Designing a nanobody against a Bacillales Activator of Hsp90 ATPase homolog 1-like protein

The starting design was a nanobody (VHH) that could not be placed reliably on its target, the Activator of Hsp90 ATPase homolog 1-like protein from Bacillales. All structures and binding outcomes here were computed predictions, not experimental measurements.

Target sequence: MIYQLYFSVSGEYEKIDYWVPLMNYFLSQSDTIEIHCWNEEAVVVEETKSMLKGSFETITENNLTIFKGNKALNVVTHLLSNNVNIEGEIKWFSIFLSKNSTTIFHSEHWGMEFFAPNVNEKDIAFIKSVMPIETNFNQYK

Starting nanobody: DVQLQESGGGLVQAGGSLRLSCAASGSISSLYRLGWWRQAPGKEREFVARISSSGSTYLADSVKGRFTISIDSAENTLALQMNRLKPEDTAVYYCFAKDDRLYWGQGTQVTVSS

Computed backbone of the complex, before any changes:
């Protein structure tokens, strides 16, 4: 059975130890990464641009800087190992993962909200095993 | 759009206290994150503190134990209580808020004399 899953944590959580296992799981299934940064987060925008070294297409739209490109080892490594800002939050407003132009997974609102449009029962069991017990889940067929 | 306006800045002796306030034009309790940043002369803007709508707080190490952040939902304001102030706390203090966007105030000057 395939489901759509939306899930979120409250803004009061200070620990984000769920984010890396969660992203690693879906990054392994993707071929394309899209990173959204608010322009006002200039440090994050410049750090991300420097890390990508021009390998991603860059678009500025609606006060966002959007980086889109093929999954590469250096990008995956950076996302999984250098992901927390000085405020203790995930650096990027949104990260969209896809394969063959089909959505795989969204991390949104600095790693507080998530969308998985095509998950089976094993995927859902994994997600629940890494997320805090207080996570709000909305599951649809 | 949310508009933010800071008040309560001024000149204070080292060891003294100040309380900053930030008034919001929209409902402050519906915002994702509320907080304070500061910028000293010749330095980059740095994080000070944030608070969630549920009251959970997160403070920079440099201000832990001296500063307290709070929300007054009835007055629709965000506050920063600053105690045991040091000359190093001298900066322009900016209120900020998040939802799906970021909002900044214009800043209020805090000067701590030795």
């Amino acid at each position: 059975m395939i489901y759509q899953l939306y899930f979120s944590v409250s803004g009061e959580y200070e620990k984000i130890d769920y984010w890396v296992p969660l992203m690693n799981y879906f990054l392994s299934q993707s071929d394309t990464i899209e990173i959204h940064c608010w322009n006002e987060e200039a440090v994050v925008v410049e750090e991300t641009k420097s890390m990508l070294k021009g390998s991603f297409e860059t678009i500025t739209e609606n006060n966002l800087t959007i980086f889109k490109g093929n999954k590469a080892l250096n990008v995956v490594t950076h996302l999984l190992s250098n992901n927390v800002n000085i405020e203790g939050e995930i650096k990027w407003f949104s990260i969209f993962l896809s394969k063959n132009s089909t959505t795989i997974f969204h991390s949104e609102h600095w790693g507080m909200e998530f969308f998985a449009p095509n998950v089976n029962e094993k995927d859902i069991a994994f997600i629940k095993s890494v997320m805090p017990i207080e996570t709000n889940f909305n599951q649809y067929k | 759009d949310v508009q933010l306006q800071e008040s309560g800045g001024g000149l204070v002796q080292a060891g003294g206290s100040l309380r900053l306030s930030c008034a919001a034009s929209g409902s402050i309790s519906s915002l994702y994150r509320l907080g304070w940043w500061r910028q000293a002369p010749g330095k980059e803007r740095e994080f000070v503190a944030r608070i969630s709508s549920s009251g959970s707080t997160y403070l920079a190490d440099s201000v832990k134990g001296r500063f307290t952040i709070s929300i007054d939902s009835a007055e629709n304001t965000l506050a920063l209580q600053m105690n045991r102030l040091k000359p190093e706390d001298t900066a322009v203090y900016y209120c900020f808020a998040k939802d799906d966007r970021l909002y900044w105030g214009q800043g209020t000057q805090v000067t701590v004399s030795s």

Residues are numbered sequentially along each chain, not by an antibody scheme. Every mutation was made in the nanobody, and target residues are identified as such.

1. Ser54Leu/Tyr58Met/Asp100Ala changed two CDR2 residues and one in CDR3, none with a known target partner. The variant was inferior to the starting design by the score. Its placement was also uncertain, so contacts offered no explanation, and the starting design remained the current lead.

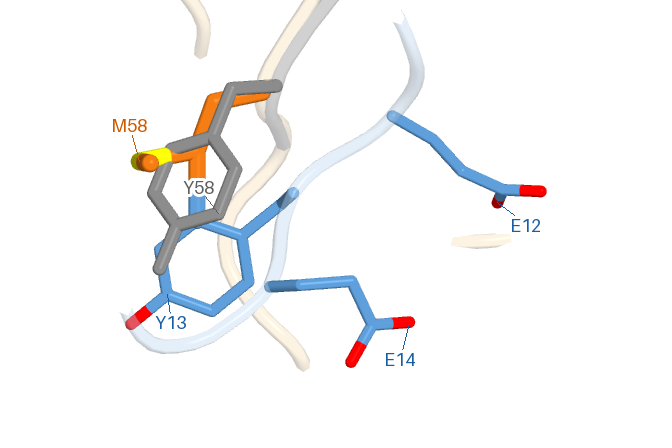
Tyr58Met near target Glu12, Tyr13 and Glu14, with the old binder overlaid on the new pose (old side chain gray, new orange, target blue). The close-ups each come from a single predicted structure, whose polar contacts are dashed; the text goes by what most predictions agree on, which may be fewer bonds.

2. Phe96Lys replaced a CDR3 aromatic residue whose contacts were likewise undefined. This mutation was predicted to boost binding and was kept. The nanobody now settled into a definite pose, with Lys96 forming salt bridges to target Glu87 and Glu89. A positive charge probably gave it an anchor on this acidic loop.

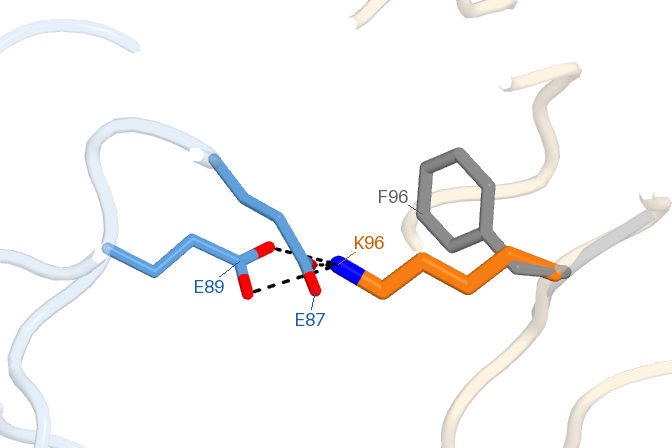
Phe96Lys with target Glu87 and Glu89, the old binder overlaid on the new pose.

3. Ser52Thr/Ser56Leu/Tyr58Leu altered CDR2, where Ser52 had rested against target Glu12, Tyr58 against target Glu14, and Ser56 had lacked a steady partner. The calculation favored the trio, which became the current lead. Thr52 grazed target Glu14, Leu56 lay against it, and Leu58 met target Glu87. Nanobody Phe47 reached target Ile86 and Glu87, and Tyr32 reached target Met112. This broader packing may have outweighed two lost links, from Arg33 to target Gly11 and Lys96 to target Glu89, but no single mutation could be credited.

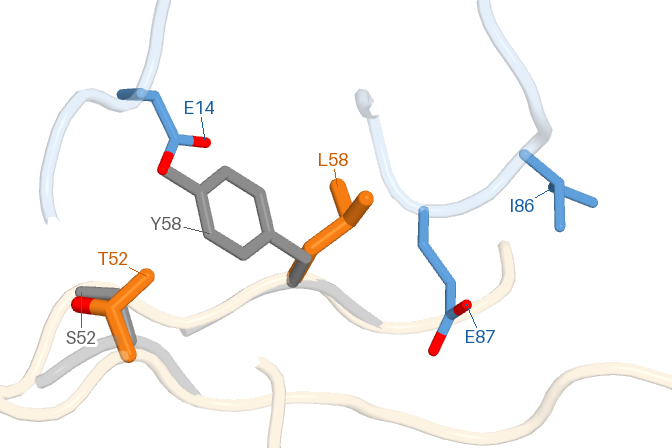
Tyr58Leu and Ser52Thr with target Glu14, Ile86 and Glu87, the old binder overlaid on the new pose.

4. Arg50Asn/Ser53Asn/Lys98Trp came next. In CDR2, Arg50 had salt-bridged target Glu14 and hydrogen-bonded to the target's Glu87 backbone, while Ser53 had brushed target Glu12. In CDR3, Lys98 had paired with target Glu41 and Glu89 and leaned on target Trp110. The set was computed to be strongly unfavorable and was discarded. No dependable pose remained, plausibly because two charges facing glutamates had gone at once.

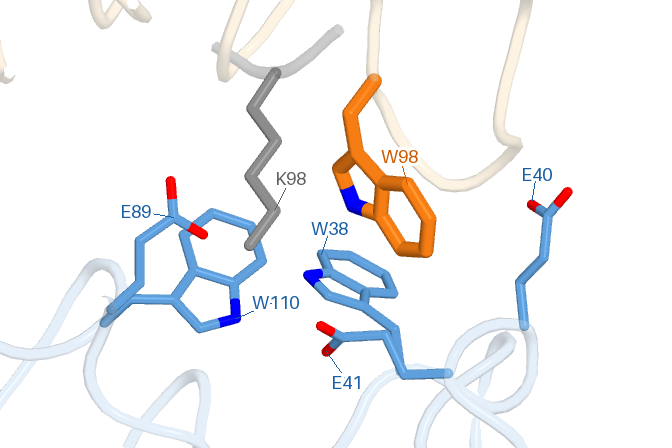
Lys98Trp with target Trp38, Glu40, Glu41, Glu89 and Trp110.

5. Tyr32Lys exchanged a CDR1 ring that had lain against target Met112. Predicted binding was essentially unchanged, and the current lead stood. Lys32 only skimmed target Gly11, Leu102 gained contact with target Trp110, and Lys98 lost its bridge to target Glu41. The new charge found no acidic partner, which may explain why it added nothing.

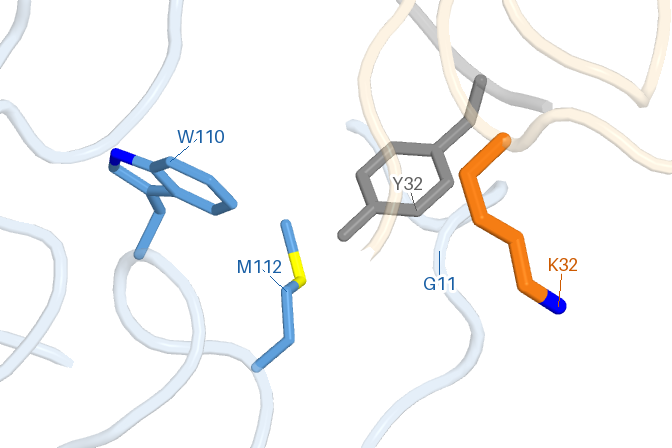
Tyr32Lys with target Gly11, Trp110 and Met112.

6. Leu31Phe/Ser54Gly changed a CDR1 and a CDR2 residue, neither in lasting contact with the target. The pair was superior by the score and was carried forward. Phe31 still had no partner, and Gly54 lightly touched target Glu12. Arg33 regained its hydrogen bond to the target's Gly11 backbone, and Leu102 met target Trp38 and Trp110, although Lys98 lost target Glu41. Glycine may have let CDR2 fit more closely, but this round did not separate the two mutations.

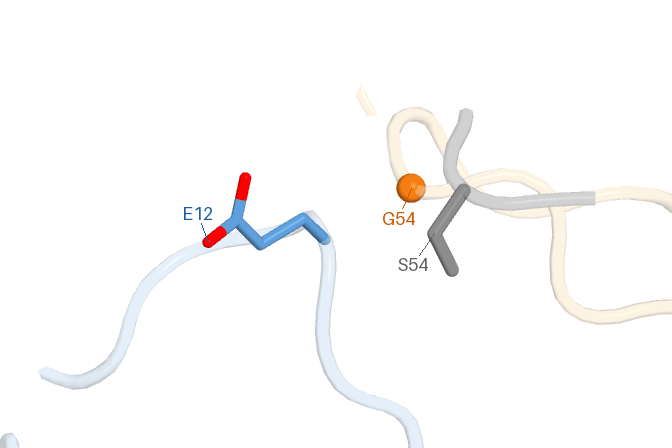
Ser54Gly with target Glu12.

7. Leu58Tyr/Leu102Ile replaced a CDR2 leucine resting on target Glu87 and a CDR3 leucine lying against target Trp38, Glu41 and Trp110. It was predicted to diminish binding and was dropped. Tyr58 still met target Glu87, and Asp100 gained a hydrogen bond to target His109, but Ile102 missed target Trp38. Isoleucine's branching near the backbone may have fitted less well, though either mutation could have been responsible.

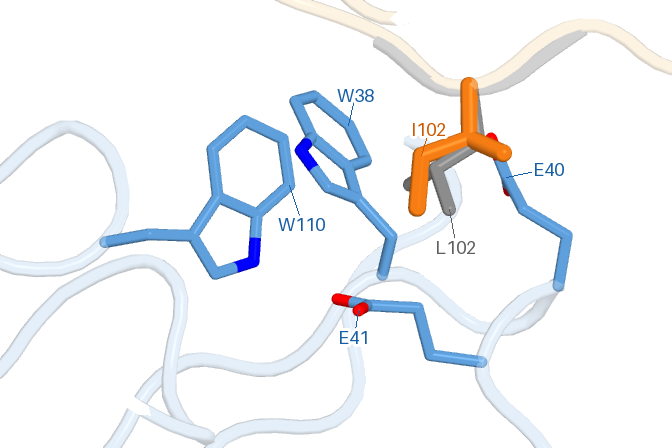
Leu102Ile with target Trp38, Glu40, Glu41 and Trp110.

8. Asp99Arg reversed the charge of a CDR3 residue that had only grazed target His109 and Trp110. The change was computed to be favorable and joined the current lead. Arg99 made the same faint contacts. Elsewhere, Lys98 gained a salt bridge to target Glu87, Ser53 a backbone-to-backbone hydrogen bond with target Gly11, and Thr52 firmer contact with target Glu14. Asp100 and Leu102 lost their hold on target Trp38, and Asp100 loosened from target His109. The benefit was probably indirect, perhaps from a better overall charge match to the acidic surface.

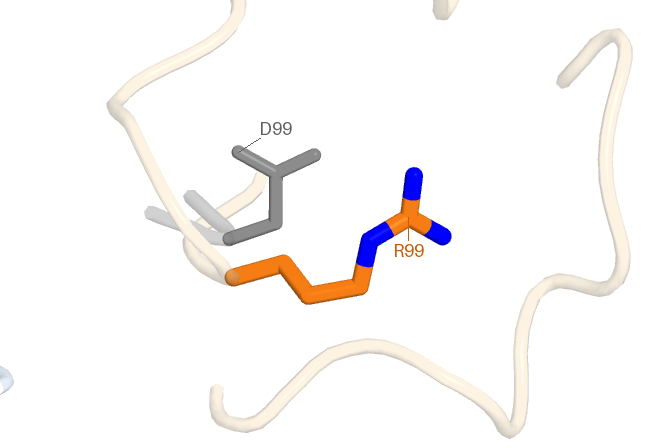
Asp99Arg, with no target residue near enough to be drawn.

9. Leu58Gln/Leu102Tyr replaced the leucines that lay against target Glu87 and against target Glu40, Glu41 and Trp110, respectively. The calculation strongly disfavored this pair, and the current lead was retained. The variant could not be placed with confidence. A polar amide at 58 or a bulky ring at 102 may have spoiled the fit that leucine provided.

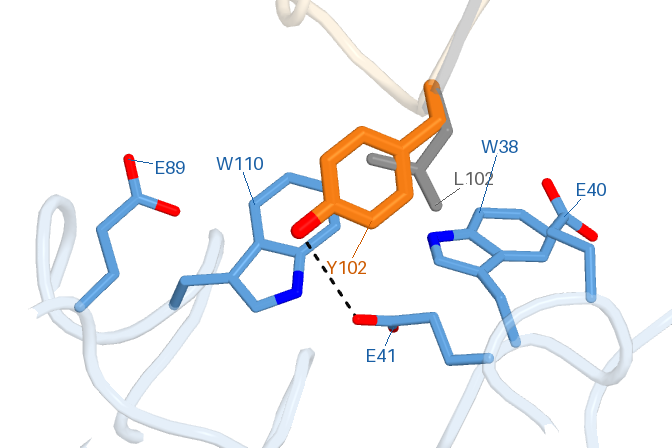
Leu102Tyr with target Trp38, Glu40, Glu41, Glu89 and Trp110.

10. Arg33Tyr/Ser53Glu/Leu56Glu involved three residues facing the target's Gly11–Glu14 loop. Arg33, in CDR1, had hydrogen-bonded to that loop's backbone and salt-bridged target Glu89. Ser53 had also bonded to the loop's backbone, and Leu56 had covered target Tyr13 and Glu14. Predicted binding was greatly diminished, and the set was rejected. Tyr33 hydrogen-bonded to target Glu87 and Glu53 kept a bond to target Gly11, but Glu56 sat near the like charge of target Glu14, which lost its bridge to Arg50. Removing a cation while adding two acids probably created repulsion.

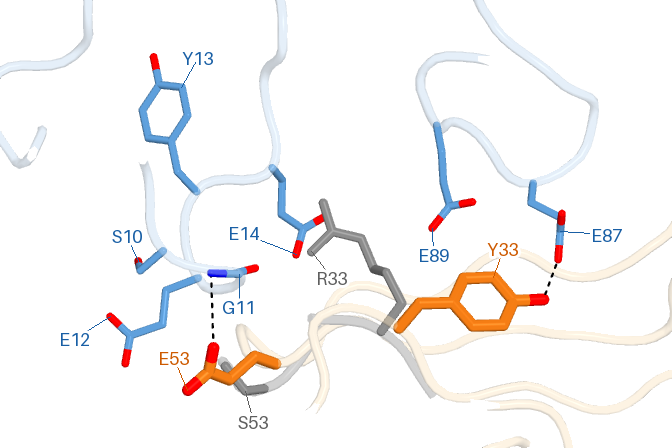
Arg33Tyr and Ser53Glu with the target's Ser10–Glu14 stretch, Glu87 and Glu89.

11. Thr57His/Asp100Ser/Leu102Arg spanned CDR2 and CDR3. Thr57 had brushed target Glu14, Asp100 had skimmed target Trp38, Phe93 and His109, and Leu102 had nestled against target Glu40, Glu41 and Trp110. By the score the variant was far inferior, so it was set aside. It had no reliable pose despite its more positive charge. Losing the leucine's packing was one possible cause among three.

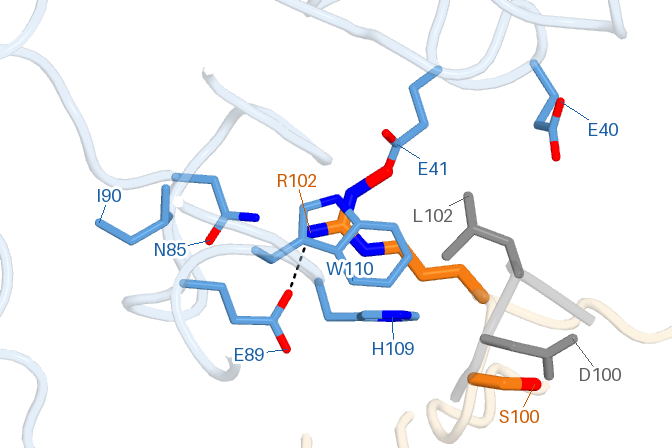
Leu102Arg and Asp100Ser amid target residues including Glu40, Glu41, His109 and Trp110.

12. Arg50Ile/Ser53Asn/Arg101Asp altered Arg50, which had held target Glu14 and the Glu87 backbone, Ser53, which had bonded to the target's Gly11 and Glu12 backbone, and CDR3 Arg101, which had rested on target Trp38. The combination was computed to be highly unfavorable and was not kept. The pose again became uncertain. Lost positive charge was a likely cause, but Ser53Asn, shared with round 4, could also have contributed.

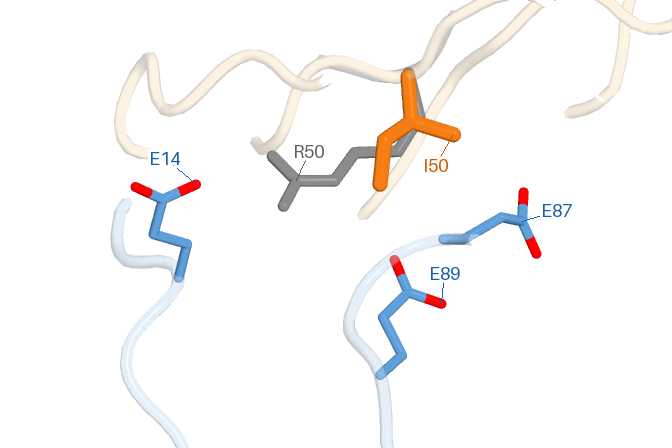
Arg50Ile with target Glu14, Glu87 and Glu89, the variant overlaid on the earlier design's pose.

13. Gly54Ser restored the original residue where glycine had just touched target Gly11 and Glu12. This lone mutation was predicted to diminish binding sharply, so glycine stayed. Ser54 pressed against target Glu12, while Thr52 lost its hydrogen bond to that residue's backbone and its packing with target Glu14. Ser53 lost its backbone-to-backbone bond with target Gly11. Even a small side chain apparently disturbed the meeting of the two loops, which suggested that glycine had contributed in round 6.

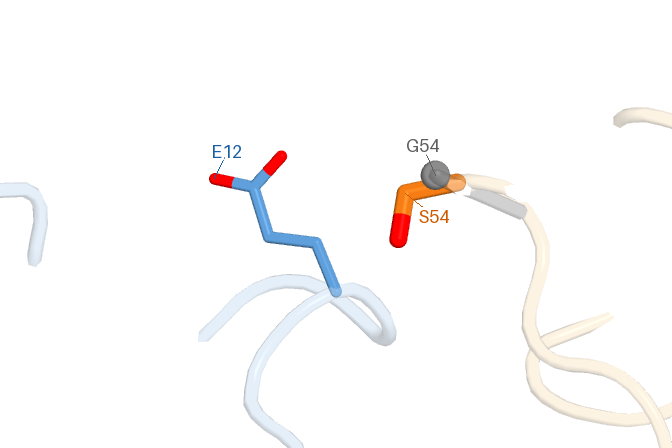
Gly54Ser with target Glu12.

14. Leu56Ser shortened the side chain lying over target Tyr13 and Glu14. The calculation had no clear preference, and leucine was retained. Ser56 still met target Glu14, and Gly54 gained a backbone bond with target Glu12 as Ser53 lost one of its bonds to target Gly11. The leucine's extra packing thus seemed dispensable.

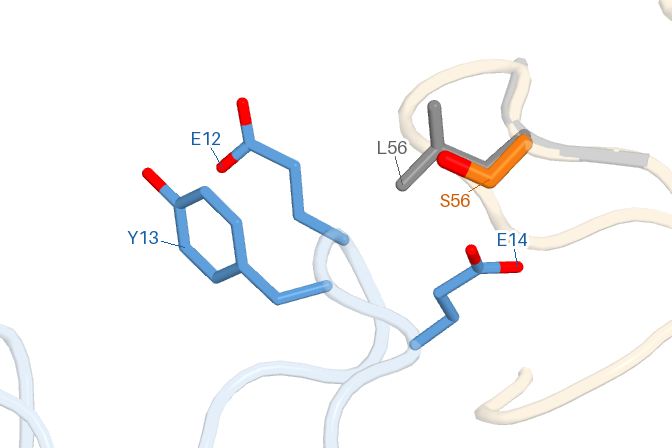
Leu56Ser with target Glu12, Tyr13 and Glu14.

15. Thr52Ser/Leu56Ser/Lys96Phe restored three starting residues. Thr52 had bonded to the target's Glu12 backbone, Leu56 had covered target Tyr13 and Glu14, and Lys96 had salt-bridged target Glu87. The variant was heavily disfavored by the calculation and was discarded. Ser52 hydrogen-bonded to target Glu14 instead, Ser53 lost its backbone pairing with target Gly11, and Phe96 touched target Glu87 without a compensating charge. Given rounds 2 and 14, losing the lysine was the likeliest cause, though Thr52Ser may have added to it.

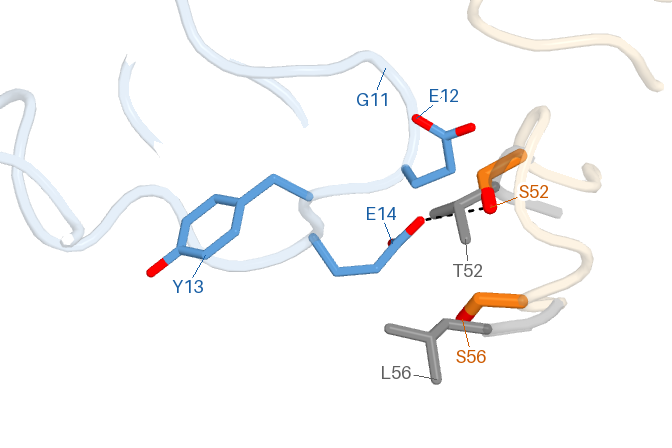
Thr52Ser and Leu56Ser with target Gly11, Glu12, Tyr13 and Glu14.

The best design was the lead from round 8, carrying Leu31Phe/Ser52Thr/Ser54Gly/Ser56Leu/Tyr58Leu/Phe96Lys/Asp99Arg. It was far superior to the start by the score, and its interface was modelled with confidence.

Final nanobody: DVQLQESGGGLVQAGGSLRLSCAASGSISSFYRLGWWRQAPGKEREFVARITSGGLTLLADSVKGRFTISIDSAENTLALQMNRLKPEDTAVYYCKAKRDRLYWGQGTQVTVSS

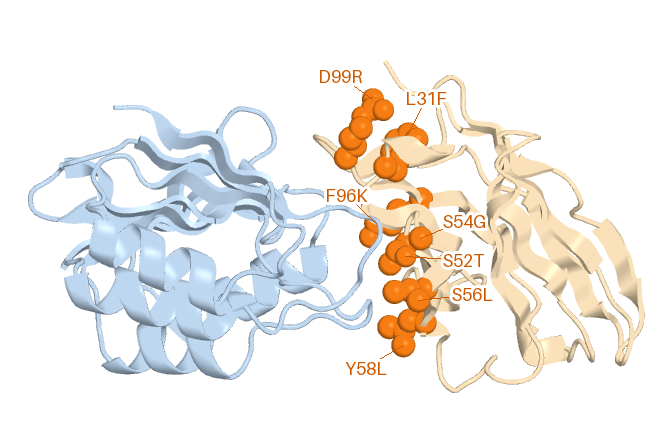
The whole final complex, with the target pale blue, the nanobody pale orange and side chains that differ from the start as orange spheres.

The predictions favored a binder that met the target's Glu14, Glu87 and Glu89 with long, positive side chains: Arg33, Arg50, Lys96 and Lys98. Only Lys96 was tested alone. They also favored arginine over aspartate at 99, and a compact CDR2 in which Thr52 and Ser53 hydrogen-bonded to the target's Gly11–Glu12 backbone, with glycine at 54.

Around these, framework Trp37 and Phe47 covered target Ile86 and Glu87, Leu58 lay against target Glu87, Arg101 against target Trp38, and Leu102 against target Trp110. Leucine appeared preferable at 58 and 102, although neither position was varied alone. Position 32 tolerated lysine, and position 56 serine. The calculations argued against adding acids opposite the target's glutamates, removing the salt-bridging cations, putting a side chain at 54, or assuming that positive charge would help at any position.